# Side-chain substitutions in a minibinder against a Bacteroidaceae antitoxin

A methionine lies among the isoleucines, leucines and valines of a largely helical patch on the target, an antitoxin from Bacteroidaceae. Acidic residues border this nonpolar surface, and a 69-residue helical minibinder is modelled against it. All structures and binding effects described here are computed predictions, not laboratory measurements.

Target sequence: MRSISNEQIVDMLRFVERQTVFVLETTADVKTYHDFLTNMSGMVLFNSTCMCLQTIGETIRQVDDLTAGNLFARYPSTPWKQIIGMRNIISHEYLSVDTELVFDITREELAPLLADLRRVLADIDNAT

Starting binder sequence: SRLRRQISEAIADVAAEKRAGRISPWSLFYLSMLIARFASEADPGSPEDVADIRRFRAILDYFLREFRQ

Predicted starting complex, target first:
Amino acid sequence: MRSISNEQIVDMLRFVERQTVFVLETTADVKTYHDFLTNMSGMVLFNSTCMCLQTIGETIRQVDDLTAGNLFARYPSTPWKQIIGMRNIISHEYLSVDTELVFDITREELAPLLADLRRVLADIDNAT
Amino acid sequence: SRLRRQISEAIADVAAEKRAGRISPWSLFYLSMLIARFASEADPGSPEDVADIRRFRAILDYFLREFRQ
Repeated sequence: MRSISNEQIVDMLRFVERQTVFVLETTADVKTYHDFLTNMSGMVLFNSTCMCLQTIGETIRQVDDLTAGNLFARYPSTPWKQIIGMRNIISHEYLSVDTELVFDITREELAPLLADLRRVLADIDNAT
Repeated sequence: SRLRRQISEAIADVAAEKRAGRISPWSLFYLSMLIARFASEADPGSPEDVADIRRFRAILDYFLREFRQ
């Protein structure tokens, strides 16, 4: 039987999983970073993508804190520290956001993150 | 400062990724965000802060060029 803290951690990781899938699916037709800049729908999508990345980073930070750094340390191939850093891209930092790097993250890094999240979740299920 | 230390560590992380053959856009984005925060908190009357901003931006520009090759 999982403890109450394990249930909270699983719920938070499921939330991150859903946010990651949401970004992957909504950006699937973005072919170049210019698509984020060309028209109103692209700019709305860019804003949504940045908000989701911020939310992913903050939720992962909370899980890392709740697990005292012990959970993600077992999965060192993912740059958890850098992902956690995404949580503060508002105000001054948002104006400095490199759109091409956000595109690169959506294209190259979210699928590996999704796979790692699913592995973490499966390992928690197996330990119960 | 704590932020200067975080930037130095992030630079070291990107440098290590470069030596391993692949710079991660996660790491570049994180570094760029830390530098932007440092610049927003900097004292424009401090020659040390101004010099550090210029140095950090030059390092980021170098890594961006390496990543985009």

At the start, the binder's second helix lays W26 and F29 against target M86 and its neighbours. Binder R22 forms salt bridges with target E108 and E109, and binder R68 with target D98 and E100. Each trial alters the binder and is compared with the reference, the best design so far.

## Trial 1: S to H at position 27

Changing S to H at position 27 ranks lower than the starting design. The serine, on the second helix, only grazes target Q82, and the histidine variant cannot be placed reliably. So faint a contact does not explain the decline.

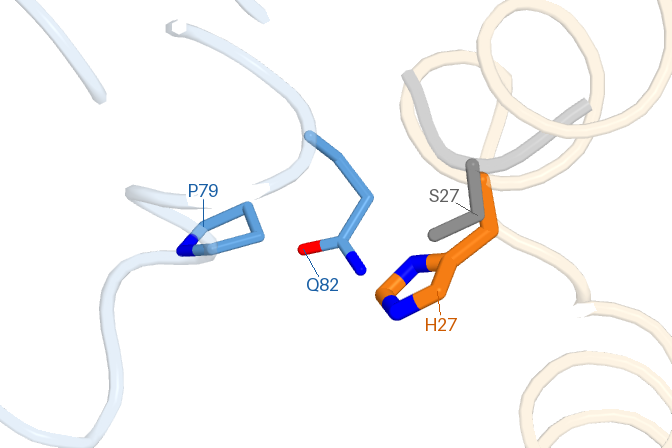
S to H at position 27 near target P79 and Q82, with the old side chain gray, the new one orange and target residues blue. These views use one predicted model apiece and draw its polar contacts as dashes; the discussion ignores those that don't recur across predictions.

## Trial 2: L to F at position 28

L to F at position 28 is predicted to weaken binding greatly. The leucine rests against target L101, whereas phenylalanine leaves the binder without a dependable pose. Both are nonpolar, so the larger, rigid ring may simply be the wrong shape.

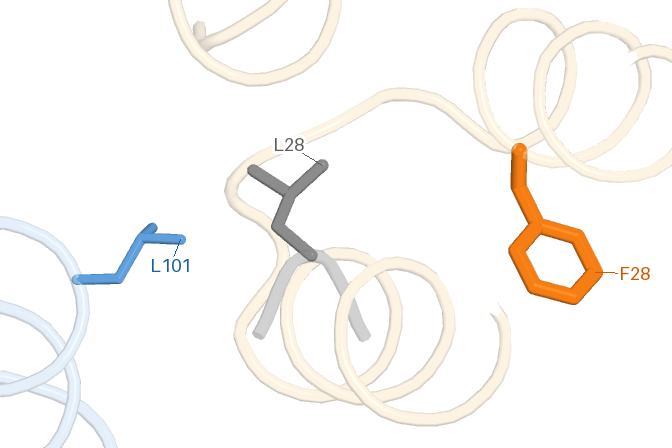
L to F at position 28 beside target L101, with the variant laid onto the reference pose.

## Trial 3: W to Y at position 26

With W to Y at position 26, the design ranks far lower. Tryptophan sits among target P79, I83, M86, I105 and L110, and both touches and hydrogen-bonds to E109. No trustworthy arrangement emerges for tyrosine, whose ring and hydroxyl may fit this mostly nonpolar pocket poorly.

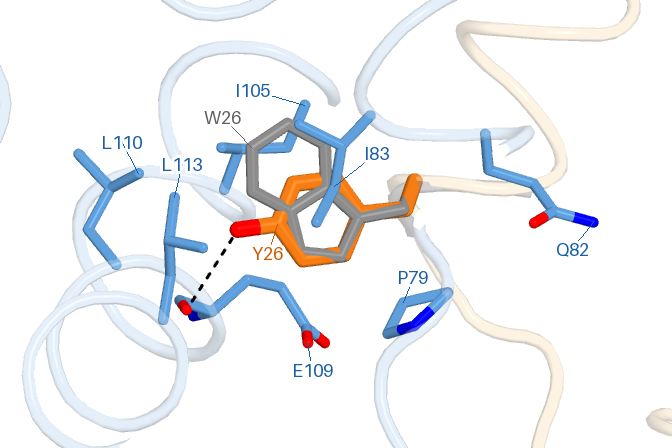
W to Y at position 26 among target P79, I83, I105, E109 and L110.

## Trial 4: R to Y at position 22

R to Y at position 22 is expected to hurt badly. This loop arginine pairs with target E108 and E109, while the tyrosine variant's placement is uncertain. Losing a positive charge beside these glutamates is probably part of the cost.

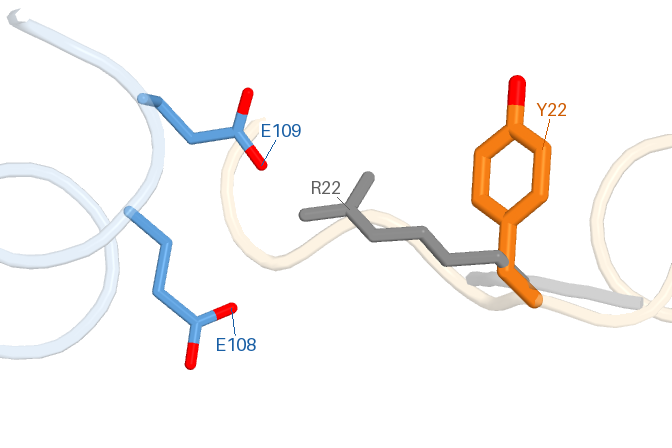
R to Y at position 22 near target E108 and E109, with the variant laid onto the reference pose.

## Trial 5: A to I at position 36

A to I at position 36 is predicted to be very harmful. Alanine, further along the second helix, touches target E93, and no reliable complex is found with isoleucine. A bulky, branched side chain may crowd a spot that accommodates a methyl group.

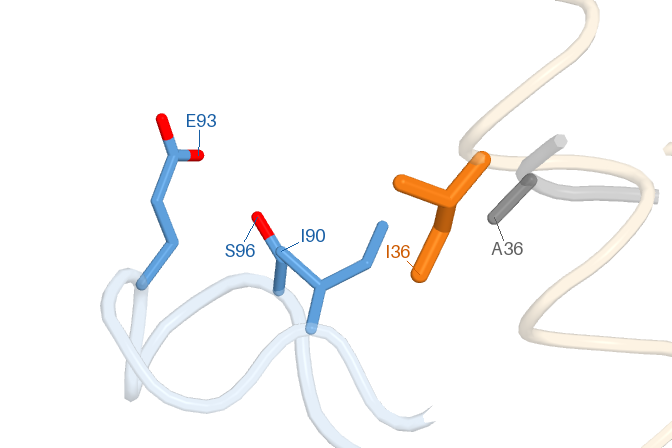
A to I at position 36 near target I90, E93 and S96.

## Trial 6: S to L at position 8

S to L at position 8 is predicted to be harmless, but brings no gain and is not kept. Neither residue makes lasting contact with the target from this site on the first helix. Binder A36 loses its contact with target E93 at no evident cost.

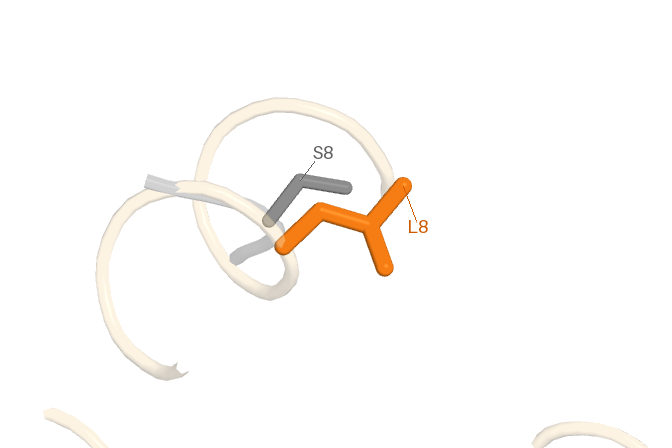
S to L at position 8, with no target residue close enough to be drawn.

## Trial 7: W to L at position 26

W to L at position 26 is predicted to strengthen binding, and this variant becomes the reference. Leucine keeps contact with target I83, M86 and E109 and adds Q82, giving up P79, I105, L110 and the tryptophan's hydrogen bond.

Nearby, binder S24 gains a hydrogen bond to target E109, while binder P25 and Y30 reach target E108 and K81, respectively. Binder F29 loses target V97, and binder M33 and A36 lose target E93. The smaller side chain may let the start of the helix settle more comfortably.

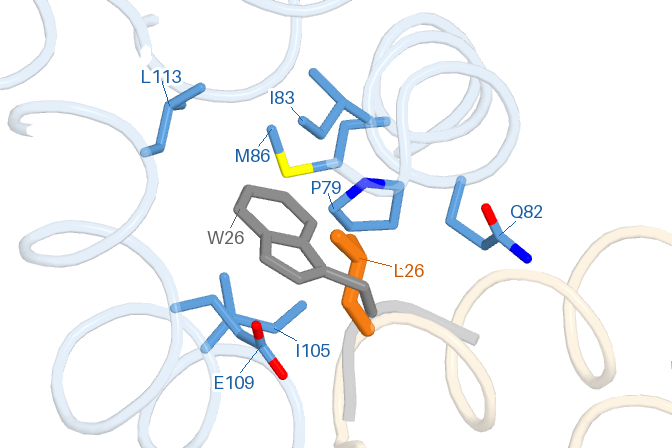
W to L at position 26 among target P79, Q82, I83, M86, I105 and E109.

## Trial 8: F to Y at position 67

F to Y at position 67 ranks higher and is carried forward. On the third helix, phenylalanine touches target D104 and E108; tyrosine lies against L101 and D104 and hydrogen-bonds to D104. Pairing a hydroxyl with a carboxylate plausibly supplies the gain. Elsewhere, binder L26 picks up target I105, while binder R37 and R68 lose their packing against target E93 and E100, respectively.

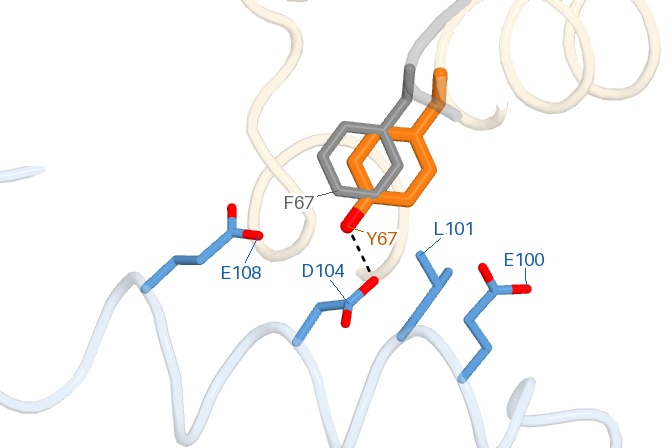
F to Y at position 67 near target E100, L101, D104 and E108.

## Trial 9: P to Q at position 25

P to Q at position 25 is expected to give a much weaker binder. Proline nestles against target D104, I105, E108 and E109, and the glutamine variant has no convincing pose. Proline's compact, rigid ring suits the start of a helix and may hold this one in shape.

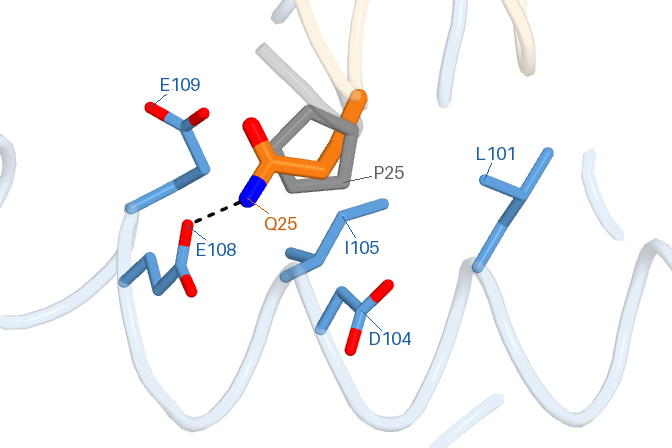
P to Q at position 25 near target D104, I105, E108 and E109.

## Trial 10: Y to S at position 67

Y to S at position 67 is expected to hurt. Serine keeps neither the packing against target L101 and D104 nor the hydrogen bond, presumably because it is too short. New contacts from binder R22 and L26 to target E109, and from binder S40 to target E93, do not compensate.

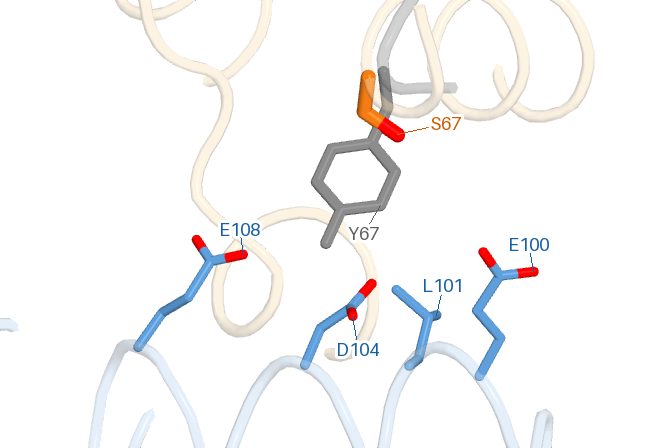
Y to S at position 67 near target E100, L101, D104 and E108.

## Trial 11: R to M at position 22

The design with R to M at position 22 ranks lower. The salt bridge to target E108 disappears and methionine finds no steady partner, although binder L26 gains a backbone hydrogen bond to target E109. Methionine is long but neutral, which suggests that charge matters here.

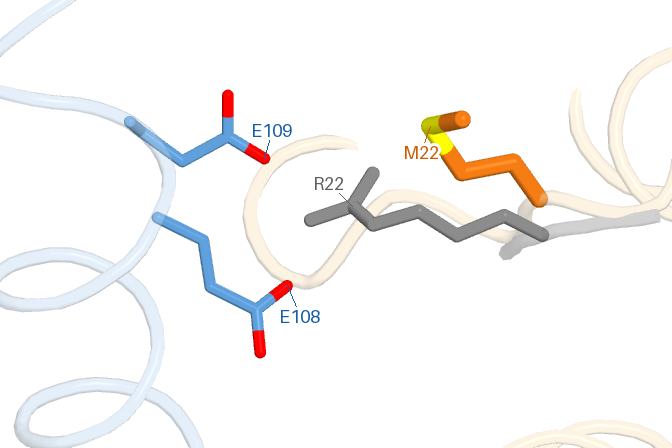
R to M at position 22 near target E108 and E109.

## Trial 12: P to N at position 25 and R to K at position 68

Together, P to N at position 25 and R to K at position 68 are predicted to weaken binding sharply. In the reference, proline touches target D104, I105, E108 and E109, and arginine pairs with target D98 and E100. The variant cannot be positioned with confidence. Trial 9 makes the lost proline a likely cause, but lysine's effect is not isolated.

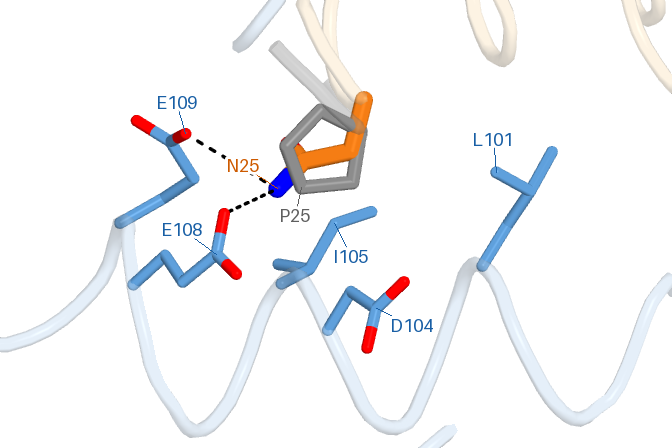
P to N at position 25 near target D104, I105, E108 and E109.

## Trial 13: S to E at position 27

S to E at position 27 ranks about level with the reference and is not kept. Where serine only brushes target Q82, glutamate lies against it and forms a hydrogen bond. Binder L26 also gains a backbone hydrogen bond to target E109, but binder D13 loses its salt bridge to target K81, so the changes may cancel.

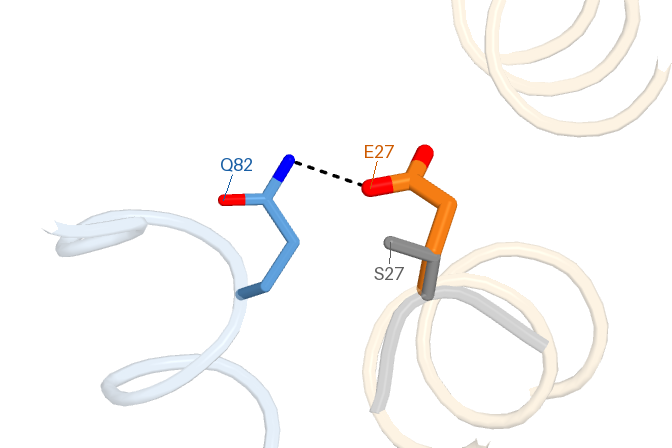
S to E at position 27 beside target Q82.

## Trial 14: M to L at position 33 and R to Q at position 37

M to L at position 33 with R to Q at position 37 is expected to help, and both enter the reference. Position 33 trades contact with polar target N88 for nonpolar I89, a natural partner for leucine. At position 37, arginine has no steady contact and glutamine just reaches N88.

Binder F29 regains target L101 and V102. Binder L26 gains the backbone hydrogen bond to target E109 but loses I83, and binder P25 loses target I105. Better nonpolar packing may explain the result, though neither substitution can be credited alone.

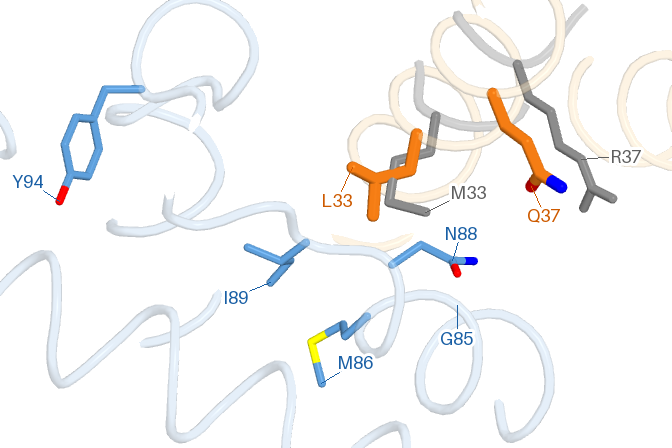
M to L at position 33 and R to Q at position 37 near target G85, M86, N88 and I89.

## Trial 15: L to F at position 26

L to F at position 26 ranks far lower. Phenylalanine retains leucine's contacts with target P79, Q82, M86, I105 and E109 and adds I83, but the backbone hydrogen bond to E109 is lost. The ring may seat the helix less well, though the contacts alone hardly explain so large a drop.

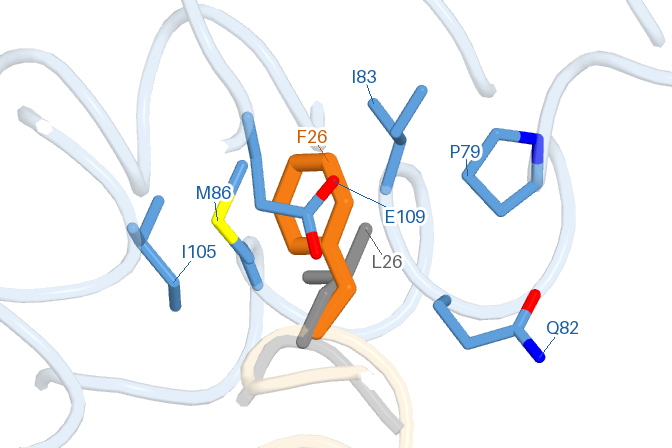
L to F at position 26 among target P79, Q82, I83, M86, I105 and E109.

## Trial 16: R to Q at position 22 and R to E at position 68

Combining R to Q at position 22 with R to E at position 68 is predicted to be very harmful. Position 22 loses its salt bridge to target E108. Position 68 exchanges its bridges to target D98 and E100 for a negative charge close to E100, and binder F29 loses target V97. Lost attraction and added repulsion probably both contribute, in unknown shares.

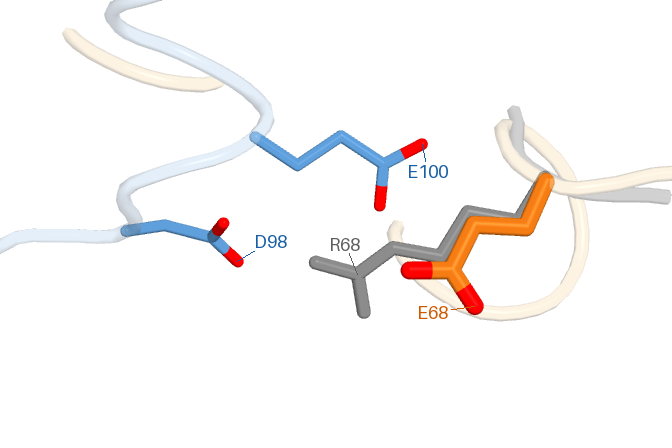
R to E at position 68 near target D98 and E100.

## Trial 17: L to Y at position 26

With L to Y at position 26, the design is expected to be a much weaker binder. Tyrosine keeps leucine's packing partners and adds target I83. A hydrogen bond to the backbone of target E109 replaces the one from the binder's backbone, and binder P25 loses target E108. As with phenylalanine, fit seems to matter more than touching extra residues.

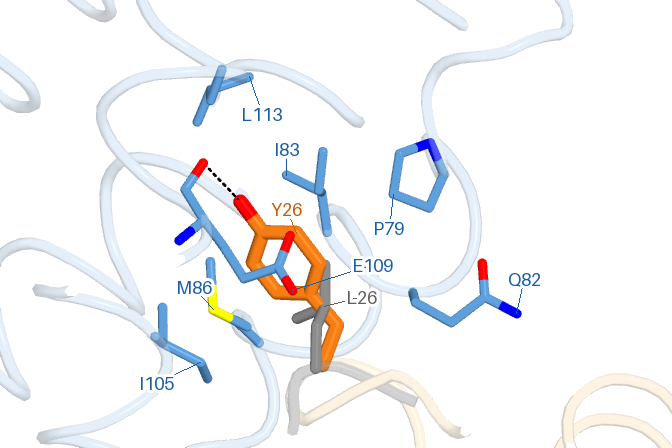
L to Y at position 26 among target P79, Q82, I83, M86, I105 and E109.

## The final design and what the target wants

The best design comes from trial 14 and ranks far higher than the start. It carries W to L at position 26, M to L at position 33, R to Q at position 37 and F to Y at position 67, and its interface is predicted with confidence.

Final binder sequence: SRLRRQISEAIADVAAEKRAGRISPLSLFYLSLLIAQFASEADPGSPEDVADIRRFRAILDYFLREYRQ

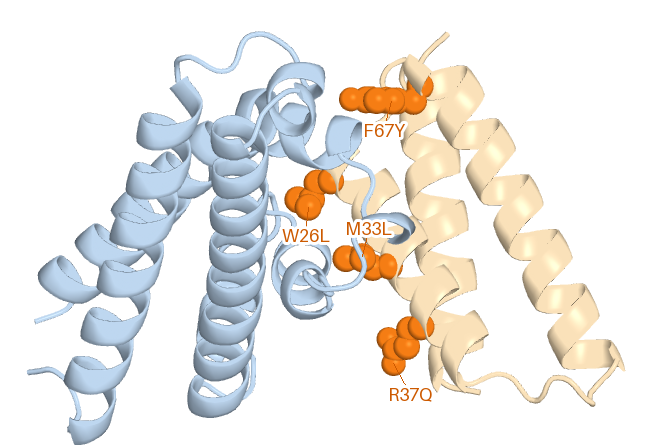
The final complex, with the target pale blue, the binder pale orange and side chains that differ from the start as orange spheres.

The predictions favor a closely fitted, mostly nonpolar face on the binder's second helix. Proline is preferred at position 25, leucine at 26 in the pocket by target M86 and I105, and leucine at 28 against target L101. Binder F29 spans the nonpolar patch and Y30 rests on target K81, Q82 and G85, though neither is varied. Binder L33, against target I89, is supported only together with Q37.

Along the acidic border, the predictions favor positive charges and hydrogen-bond donors: arginine at 22 for target E108, arginine at 68 for target D98 and E100, and tyrosine at 67 for target D104. Binder S24 and the L26 backbone engage target E109.

The predictions disfavor aromatic rings at position 26, especially phenylalanine and tyrosine, along with histidine at 27, phenylalanine at 28 and isoleucine at 36. They also argue against replacing P25, shortening Y67 or neutralizing R22, and probably against an acidic residue at position 68.